User: What is this design meant to bind, and how does it sit?

The target is a Flammeovirga secretion system C-terminal sorting domain-containing protein, possibly just one domain: MGNPIDTSTEISEFKIENGMIHWTTSKEIDNKEFIIESSIDGETWNVVEHLEGRQFSDIKREYSYQLKQPEVTTYFRLKREDMEGKKQTYDKVLVYEVLGEKPYLSYSVEGQHLNFKTNDGNINVTILNALGQEEHQEYTKDGESIELSDGVYFIKMTSAHQHLFEQVIIK

The starting minibinder has 82 residues: MPLFTITYDYDDDRRDASAAFGDLFMAVLREFLARGLFPDFSFRLDIYRDNGRPRVKVTSRSYRTRVEIEDGRITLEVRRRR

A model of the two together, with the target as the first chain:
Amino acid sequence: MGNPIDTSTEISEFKIENGMIHWTTSKEIDNKEFIIESSIDGETWNVVEHLEGRQFSDIKREYSYQLKQPEVTTYFRLKREDMEGKKQTYDKVLVYEVLGEKPYLSYSVEGQHLNFKTNDGNINVTILNALGQEEHQEYTKDGESIELSDGVYFIKMTSAHQHLFEQVIIK
Amino acid sequence: MPLFTITYDYDDDRRDASAAFGDLFMAVLREFLARGLFPDFSFRLDIYRDNGRPRVKVTSRSYRTRVEIEDGRITLEVRRRR
Repeated sequence: MGNPIDTSTEISEFKIENGMIHWTTSKEIDNKEFIIESSIDGETWNVVEHLEGRQFSDIKREYSYQLKQPEVTTYFRLKREDMEGKKQTYDKVLVYEVLGEKPYLSYSVEGQHLNFKTNDGNINVTILNALGQEEHQEYTKDGESIELSDGVYFIKMTSAHQHLFEQVIIK
Repeated sequence: MPLFTITYDYDDDRRDASAAFGDLFMAVLREFLARGLFPDFSFRLDIYRDNGRPRVKVTSRSYRTRVEIEDGRITLEVRRRR
């Protein structure tokens, strides 16, 4: 039992070096393009770039892509698409590590106080009433708080990289 | 089977889609209120940039979510966890 057509294009040396993603092919058969995808959690993947392949090649070919300084630790994978639209994902995943704490955005409720915590810049806070109508908007930051009267609210919080939208009950 | 699906189009030429994601959140709330989905409204949207383009992850404490972004279109599917 043989593998399908996807064994006809051979990818090797898929790596990150000097801020660039590199890979090499020893041959390409019916290869339309390569697709670089990225992820921050290894589960949701987004297309970063399409790079034209060679419909046929029996010599070594080198490919590269310049990374634009990811802001968080990011995973990359390589897909290829043949001329008939069939896609295959290369099984190696690369990691571009960004040192430092991951962005976080959260809040806590203590009595009538809504306390904010983040390492992700300033926070735009929108307070919506139980009917979804905006009652208040405030630009705030880590360690600050807002006092709210008793009630049901929807709290929308926006930092540099994160949005949080939750129902909050103040008693 | 999803409780609802929201599709939102935004201008793909802009590198900052923050306004589009704000509109998405309001659309989610509007659907939630229209359908009487109480209690436990809780959605988190984590946005990060990769090569100048926004990327998104949506999670919820109380609901299962699935998000796709393709060609300037955001599709968010919300399901009960069980």

Advisor: The binder's second strand pairs with the target strand around His163 and Phe165, while its first helix covers target Leu128, Phe154 and Phe165. Every structure here is computed rather than measured, and binding changes reflect how a structure prediction model rates each variant's interface.

User: The first trial is P39V+F41W+F43L+R44M. Pro39 grazes target Gln167, Phe41 rests on target Phe154, and Arg44 hydrogen-bonds to the target's Leu105 backbone. Phe41 and Phe43 also pair with the target's backbone. What happens?

Advisor: Predicted affinity decreases, and the model cannot place the binder reliably. Changing so much around the paired strand may disrupt it, but no single replacement can be blamed.

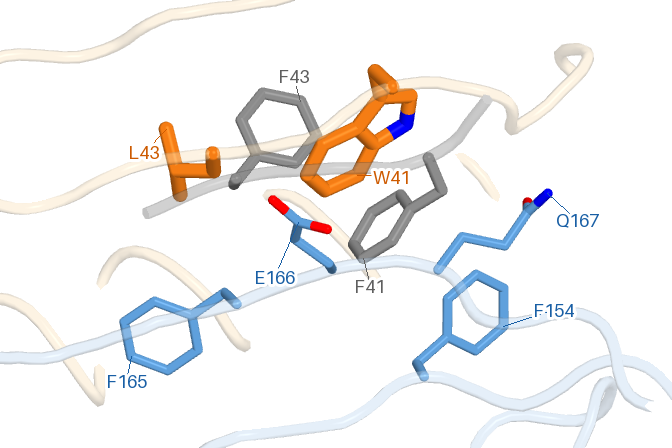
F41W and F43L near target Phe154, Phe165 and Gln167, with old side chains gray, new ones orange and target residues blue. The close-ups each come from a single predicted structure, whose polar contacts are dashed; the text follows the consensus of the predictions, so the two can differ.

User: What about F43D alone? Phe43 pairs its backbone with target Phe165.

Advisor: It underperforms in silico, with no dependable pose. Aspartate suits strands poorly, and losing the ring may weaken the binder's own core.

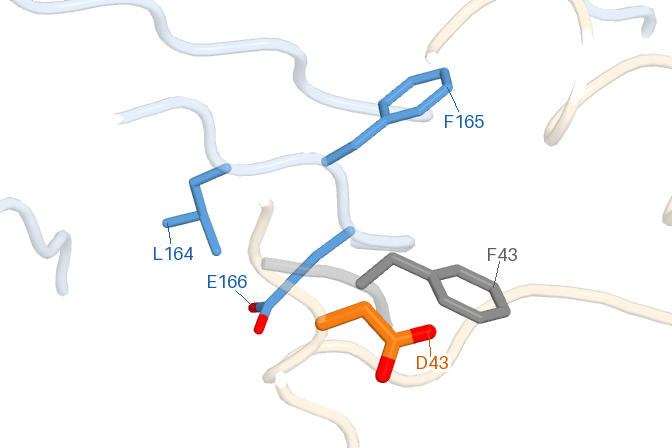
F43D laid onto the earlier pose, beside target Leu164, Phe165 and Glu166.

User: And S42G+L45V+R49K+R61Y? Ser42 hydrogen-bonds to target Glu166, Arg61 forms a salt bridge with it, Leu45 lies against target His163, and Arg49 brushes target Glu71.

Advisor: This is predicted to diminish binding, and the placement becomes uncertain. Removing the side chains that hold target Glu166 is a plausible cause, though untested separately. The start remains the running best.

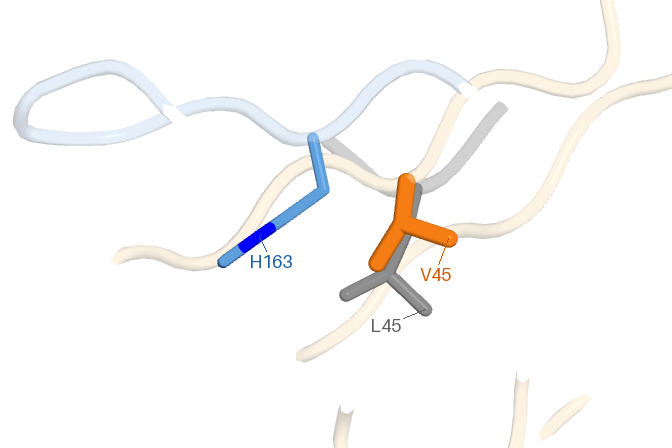
L45V beside target His163.

User: In the helix, Gly22 just reaches target Lys156. What does G22D do?

Advisor: It is expected to enhance affinity and becomes the running best. Asp22 lightly contacts target Lys156, Thr158 and His163. Its negative charge probably complements the lysine, and replacing glycine may steady the helix.

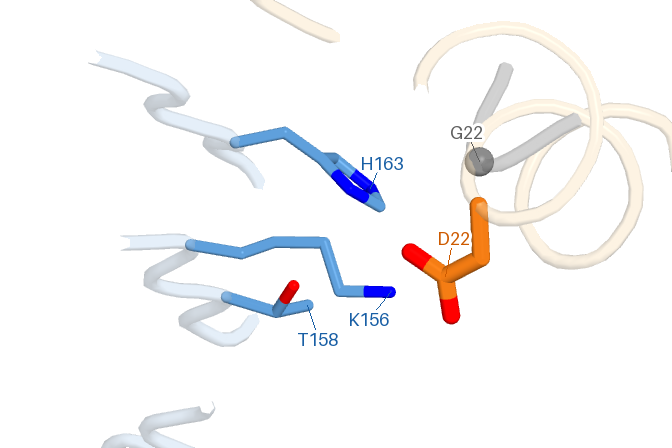
G22D near target Lys156, Thr158 and His163.

User: One turn along, Phe25 rests on target Phe165. How does F25L fare?

Advisor: Predicted affinity increases, so it is carried forward. Leu25 nestles against target His163 as well as Phe165, and Asp22 forms a salt bridge with target Lys156. A smaller hydrophobic side chain may let the helix settle better.

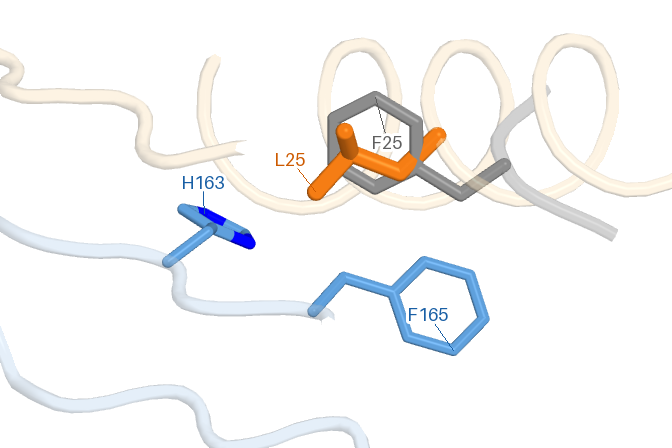
F25L against target His163 and Phe165.

User: Next is S18A+D50E+N51D+K57R. Ser18, Asp50 and Asn51 hydrogen-bond to target His163, Ser38 and Tyr65 respectively, and Lys57 leans on target Ile40.

Advisor: The variant underperforms in silico. The pose shifts, Ala18 only skims target His163, and the other new residues have no lasting target contact. Arg49 gains a salt bridge with target Glu97, which apparently cannot offset the lost hydrogen bonds.

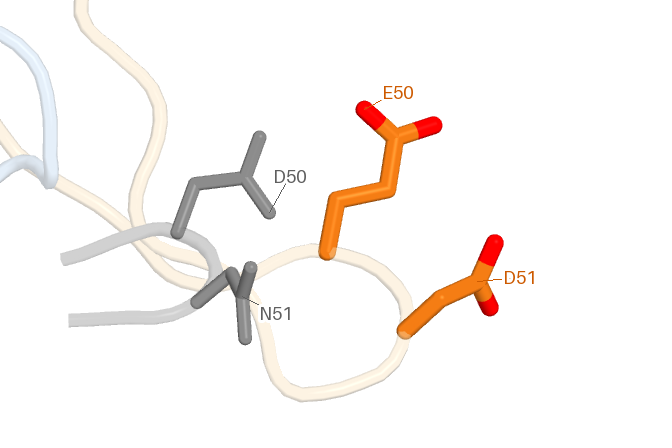
N51D and D50E, with the old binder laid onto the new pose and no target residue close enough to draw.

User: What about F21Q+L29M+R49N+D50H? Phe21 and Arg49 graze target His163 and Glu71, Leu29 covers target Phe154 and Phe165, and Asp50 bonds to target Ser38.

Advisor: Predicted affinity decreases sharply, and no convincing complex emerges. Both the helix's hydrophobic face and the strand's polar end change, so either could be responsible.

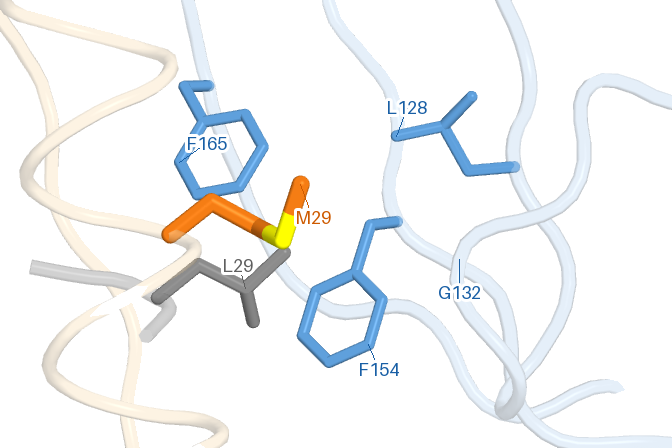
L29M among target Leu128, Gly132, Phe154 and Phe165.

User: And L45F+R49Y+R82Q? Leu45 meets target His163 through backbone and side chain, Arg49 brushes target Glu71, and Arg82 has no regular target partner.

Advisor: Predicted affinity is essentially unchanged, so the running best stays. Phe45 keeps the backbone bond without the side-chain packing, Tyr49 only brushes target Glu71, and Gln82 stays clear. Asp22 and Ile47 now press against target His163, perhaps compensating.

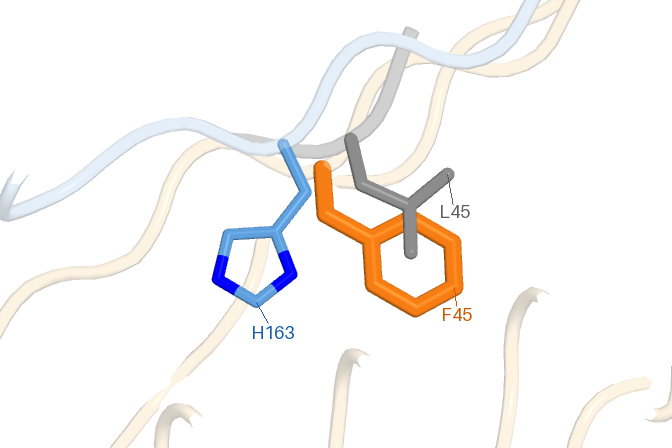
L45F next to target His163.

User: How about L29V+D46Y+N51Q? Leu29 spans target Phe154 and Phe165, Asp46 skims target His161 and Gln162, and Asn51 contacts target Val48, Tyr65 and Lys68.

Advisor: The set is expected to reduce affinity. Tyr46 gains packing, including against target Ile40, Val72 and Pro103, and Gln51 keeps the bond to target Tyr65. However, Val29 no longer reaches target Phe154, and Tyr48 loses target Val72. Those losses may outweigh the additions.

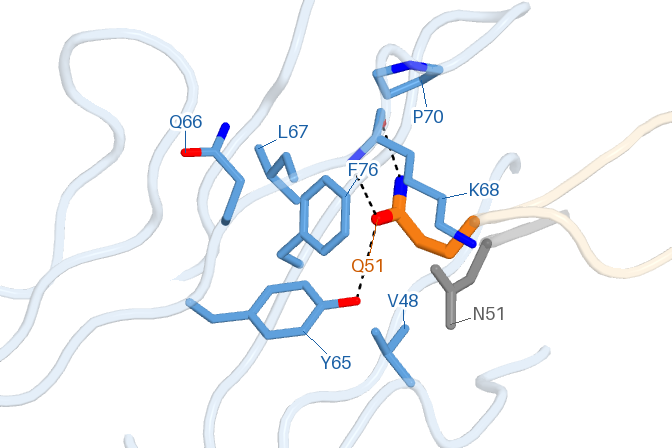
N51Q near target Val48, Tyr65, Leu67 and Lys68.

User: Phe41 sits against target Phe154, Phe165 and Glu166 and pairs with the Gln167 backbone. What does F41Y do?

Advisor: It is predicted to diminish binding greatly, leaving no trustworthy pose. The added hydroxyl may be costly to accommodate in these largely hydrophobic surroundings.

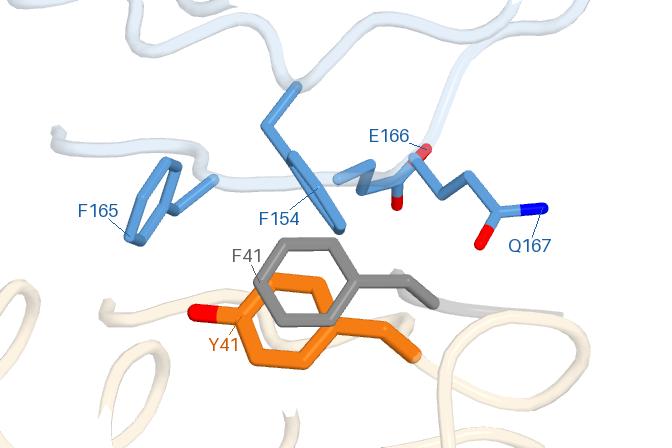
F41Y near target Phe154, Phe165, Glu166 and Gln167.

User: Next comes M26Q+L45T+I47H+D50L. Met26 contacts target Leu128, Lys156 and Phe165, Leu45 and Ile47 pair with target His163 and His161, and Asp50 bonds to target Ser38.

Advisor: Predicted affinity decreases. Thr45 and His47 add hydrogen bonds to their partners, but the pose shifts and Leu50 moves to target Tyr75 and Val93. Gln26 merely grazes target Lys156, while Leu29 and Leu33 leave target Phe154. The loosened hydrophobic patch is a likely cause.

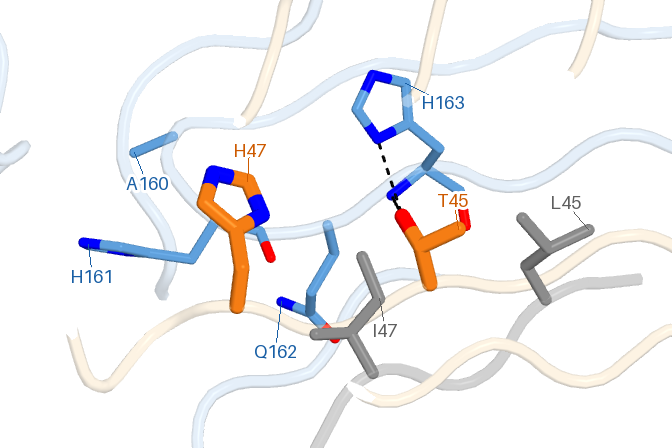
L45T and I47H near target His161 and His163, with the old binder laid onto the new pose.

User: And R44N? Arg44 lies along target Leu164 and bonds to the target's Leu105 backbone.

Advisor: It underperforms in silico by a wide margin. Asn44 still touches target Leu164 but loses the hydrogen bond. Asparagine's short reach and poor fit in strands may both contribute.

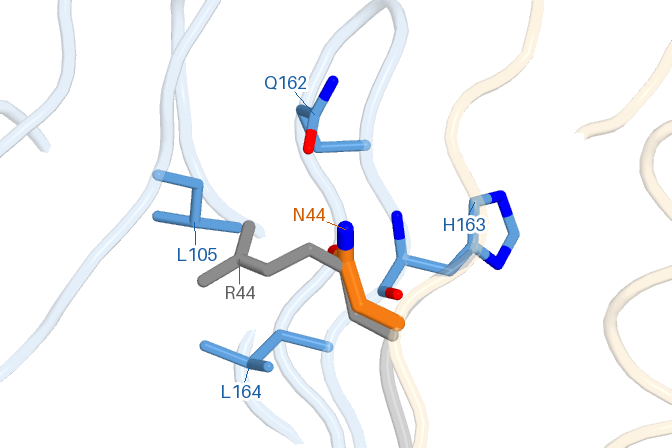
R44N near target Leu105, Gln162, His163 and Leu164.

User: What about I47L+R49Y+I69L? Ile47 pairs with and rests against target His161, Arg49 grazes target Glu71, and Ile69 makes no consistent target contact.

Advisor: This is predicted to boost binding and becomes the running best. Leu47 keeps the backbone pairing, Leu69 stays clear of the target, and Tyr49 forms a backbone hydrogen bond with target Glu71. Arg14 gains a salt bridge to that same glutamate. Better anchoring there may explain the gain, though no replacement earns individual credit.

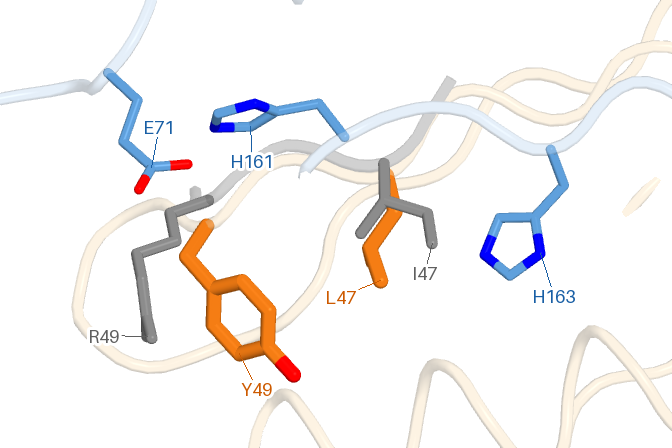
I47L and R49Y near target Glu71, His161 and His163.

User: How does L45T fare by itself, given Leu45's pairing and packing with target His163?

Advisor: Predicted affinity holds about level, and the running best keeps leucine. Thr45 adds hydrogen bonds to target His163, but Asp22 loses its bond to that histidine, and Arg14 and Tyr49 lose theirs to target Glu71. The changes seem to cancel.

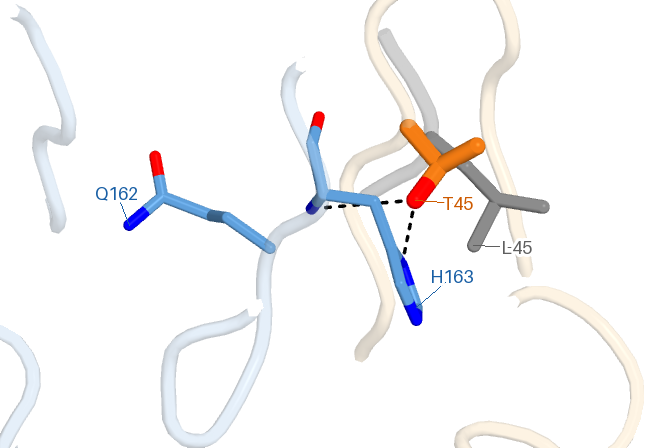
L45T beside target Gln162 and His163.

User: And F32Y+P39E+D40V+R44Q? Phe32, Pro39 and Asp40 lack stable target contacts, while Arg44 touches target Leu164 and bonds to target Leu105 and Gln162.

Advisor: The combination outperforms in silico and is carried forward. Tyr32 settles onto target Phe154, Val40 brushes target Gln167, and Glu39 stays free. Gln44 keeps only the target Leu164 contact, while Asp46 bonds to target Gln162. Wider coverage of the hydrophobic patch may help. Arginine's hydrogen bonds are dispensable here, so their loss may not fully explain the asparagine result.

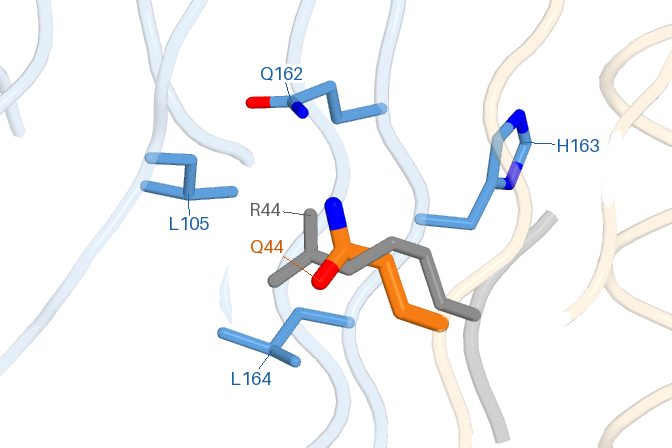
R44Q near target Leu105, Gln162, His163 and Leu164.

User: What does L45F do alone on this running best, where Leu45 still lies against target His163?

Advisor: It is expected to reduce affinity substantially. Phe45 keeps the pairing and packing, but Arg14, Ser18 and Asp22 lose hydrogen bonds to target Ala160, His163 and Thr158 respectively. The ring may nudge the helix aside. It was tolerated earlier with other replacements, so its cost seems to depend on its surroundings.

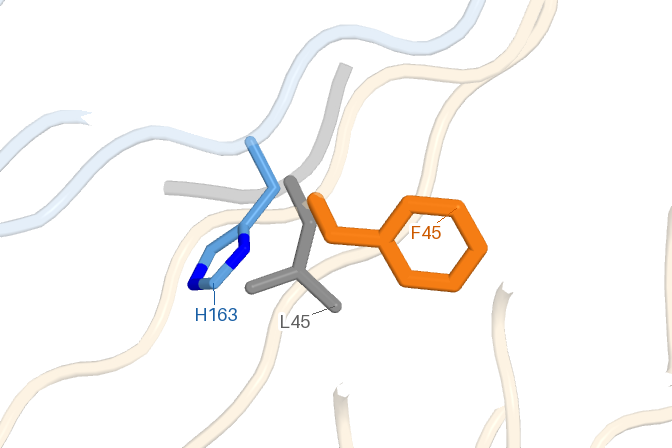
L45F beside target His163.

User: And L25K? Leu25 fits against target His163 and Phe165.

Advisor: Predicted affinity decreases steeply, and the binder finds no reliable placement. Phenylalanine and leucine both suit this spot to differing degrees, whereas lysine probably buries a charge near the target's positive Lys156.

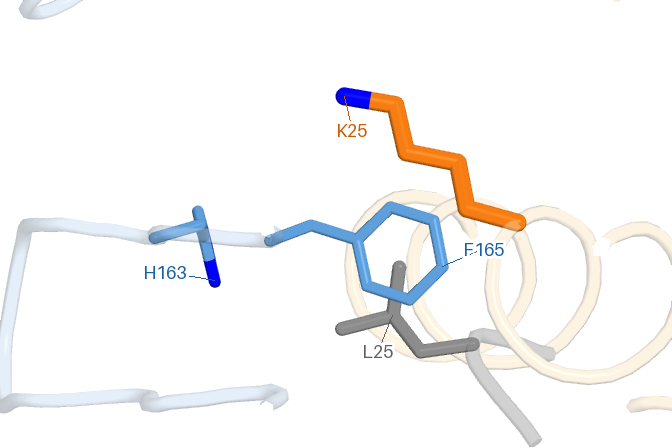
L25K near target His163 and Phe165.

User: What about F41Y+Y49A+L69I? Phe41 contacts target Phe154 and Phe165 through Gln167, Tyr49 makes backbone bonds with target Glu71, and Leu69 grazes target Asn46.

Advisor: The variant underperforms in silico. Tyr41 keeps phenylalanine's contacts this time, so tyrosine can fit, and the contacts do not show whether it carries a cost. Ala49 retains only part of the bonding to target Glu71, and Ile69 loses touch. Arg14 also releases target Glu71 and Ala160, which may contribute.

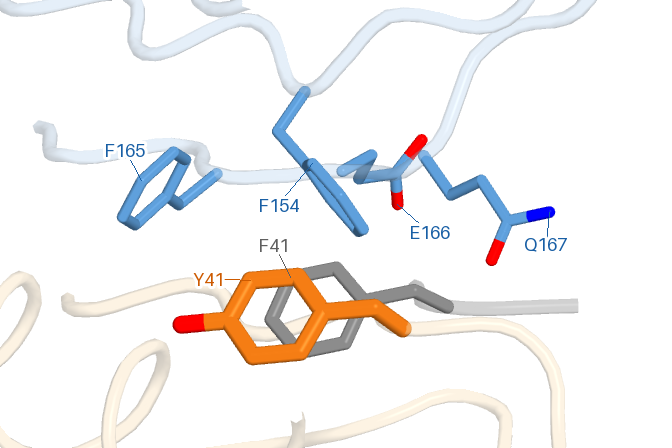
F41Y beside target Phe154, Phe165, Glu166 and Gln167.

User: Which design is best overall?

Advisor: The one carrying G22D+F25L+F32Y+P39E+D40V+R44Q+I47L+R49Y+I69L. It far outperforms the start in silico and has a confidently predicted interface.

Its sequence is: MPLFTITYDYDDDRRDASAAFDDLLMAVLREYLARGLFEVFSFQLDLYYDNGRPRVKVTSRSYRTRVELEDGRITLEVRRRR

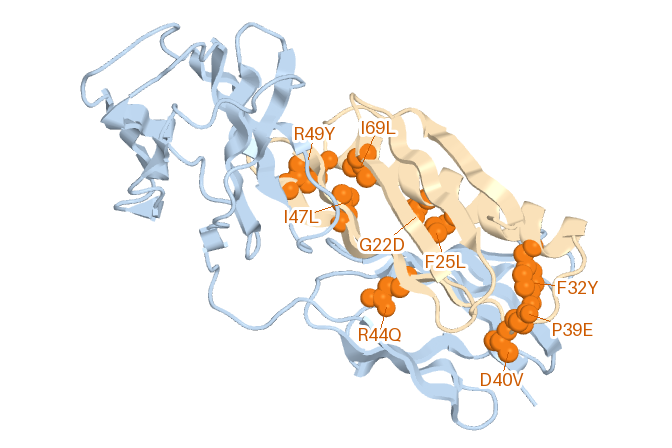
The final complex, with the target pale blue, the binder pale orange and side chains that differ from the start as orange spheres.

User: So what does this target want from a binder?

Advisor: The predictions favor backbone pairing from binder positions 41, 43, 45 and 47 to target Gln167, Phe165, His163 and His161. Phenylalanine suits 41 and 43, and leucine or threonine suits 45. At 44, arginine or glutamine can lie along target Leu164.

They also favor a hydrophobic helix face over target Leu128, Phe154 and Phe165, supplied by Leu25, Met26, Leu29, Tyr32 and Leu33. Polar partners surround it: Asp22 for target Lys156, Ser18 for target His163, Arg14 for target Glu71, and Ser42 and Arg61 for target Glu166. At the strand's far end, the best design rests Tyr48 on target Ile40 and Val72 and bonds Asp50 and Asn51 to target Ser38 and Tyr65.

The predictions argue against lysine at 25, tyrosine at 41, aspartate at 43, asparagine at 44 and, in the best design, phenylalanine at 45. Shrinking Leu29 or making Met26 polar also looks risky, though both were tried only in combinations. Extra contacts are not expected to help when they cost the helix its hold on the target.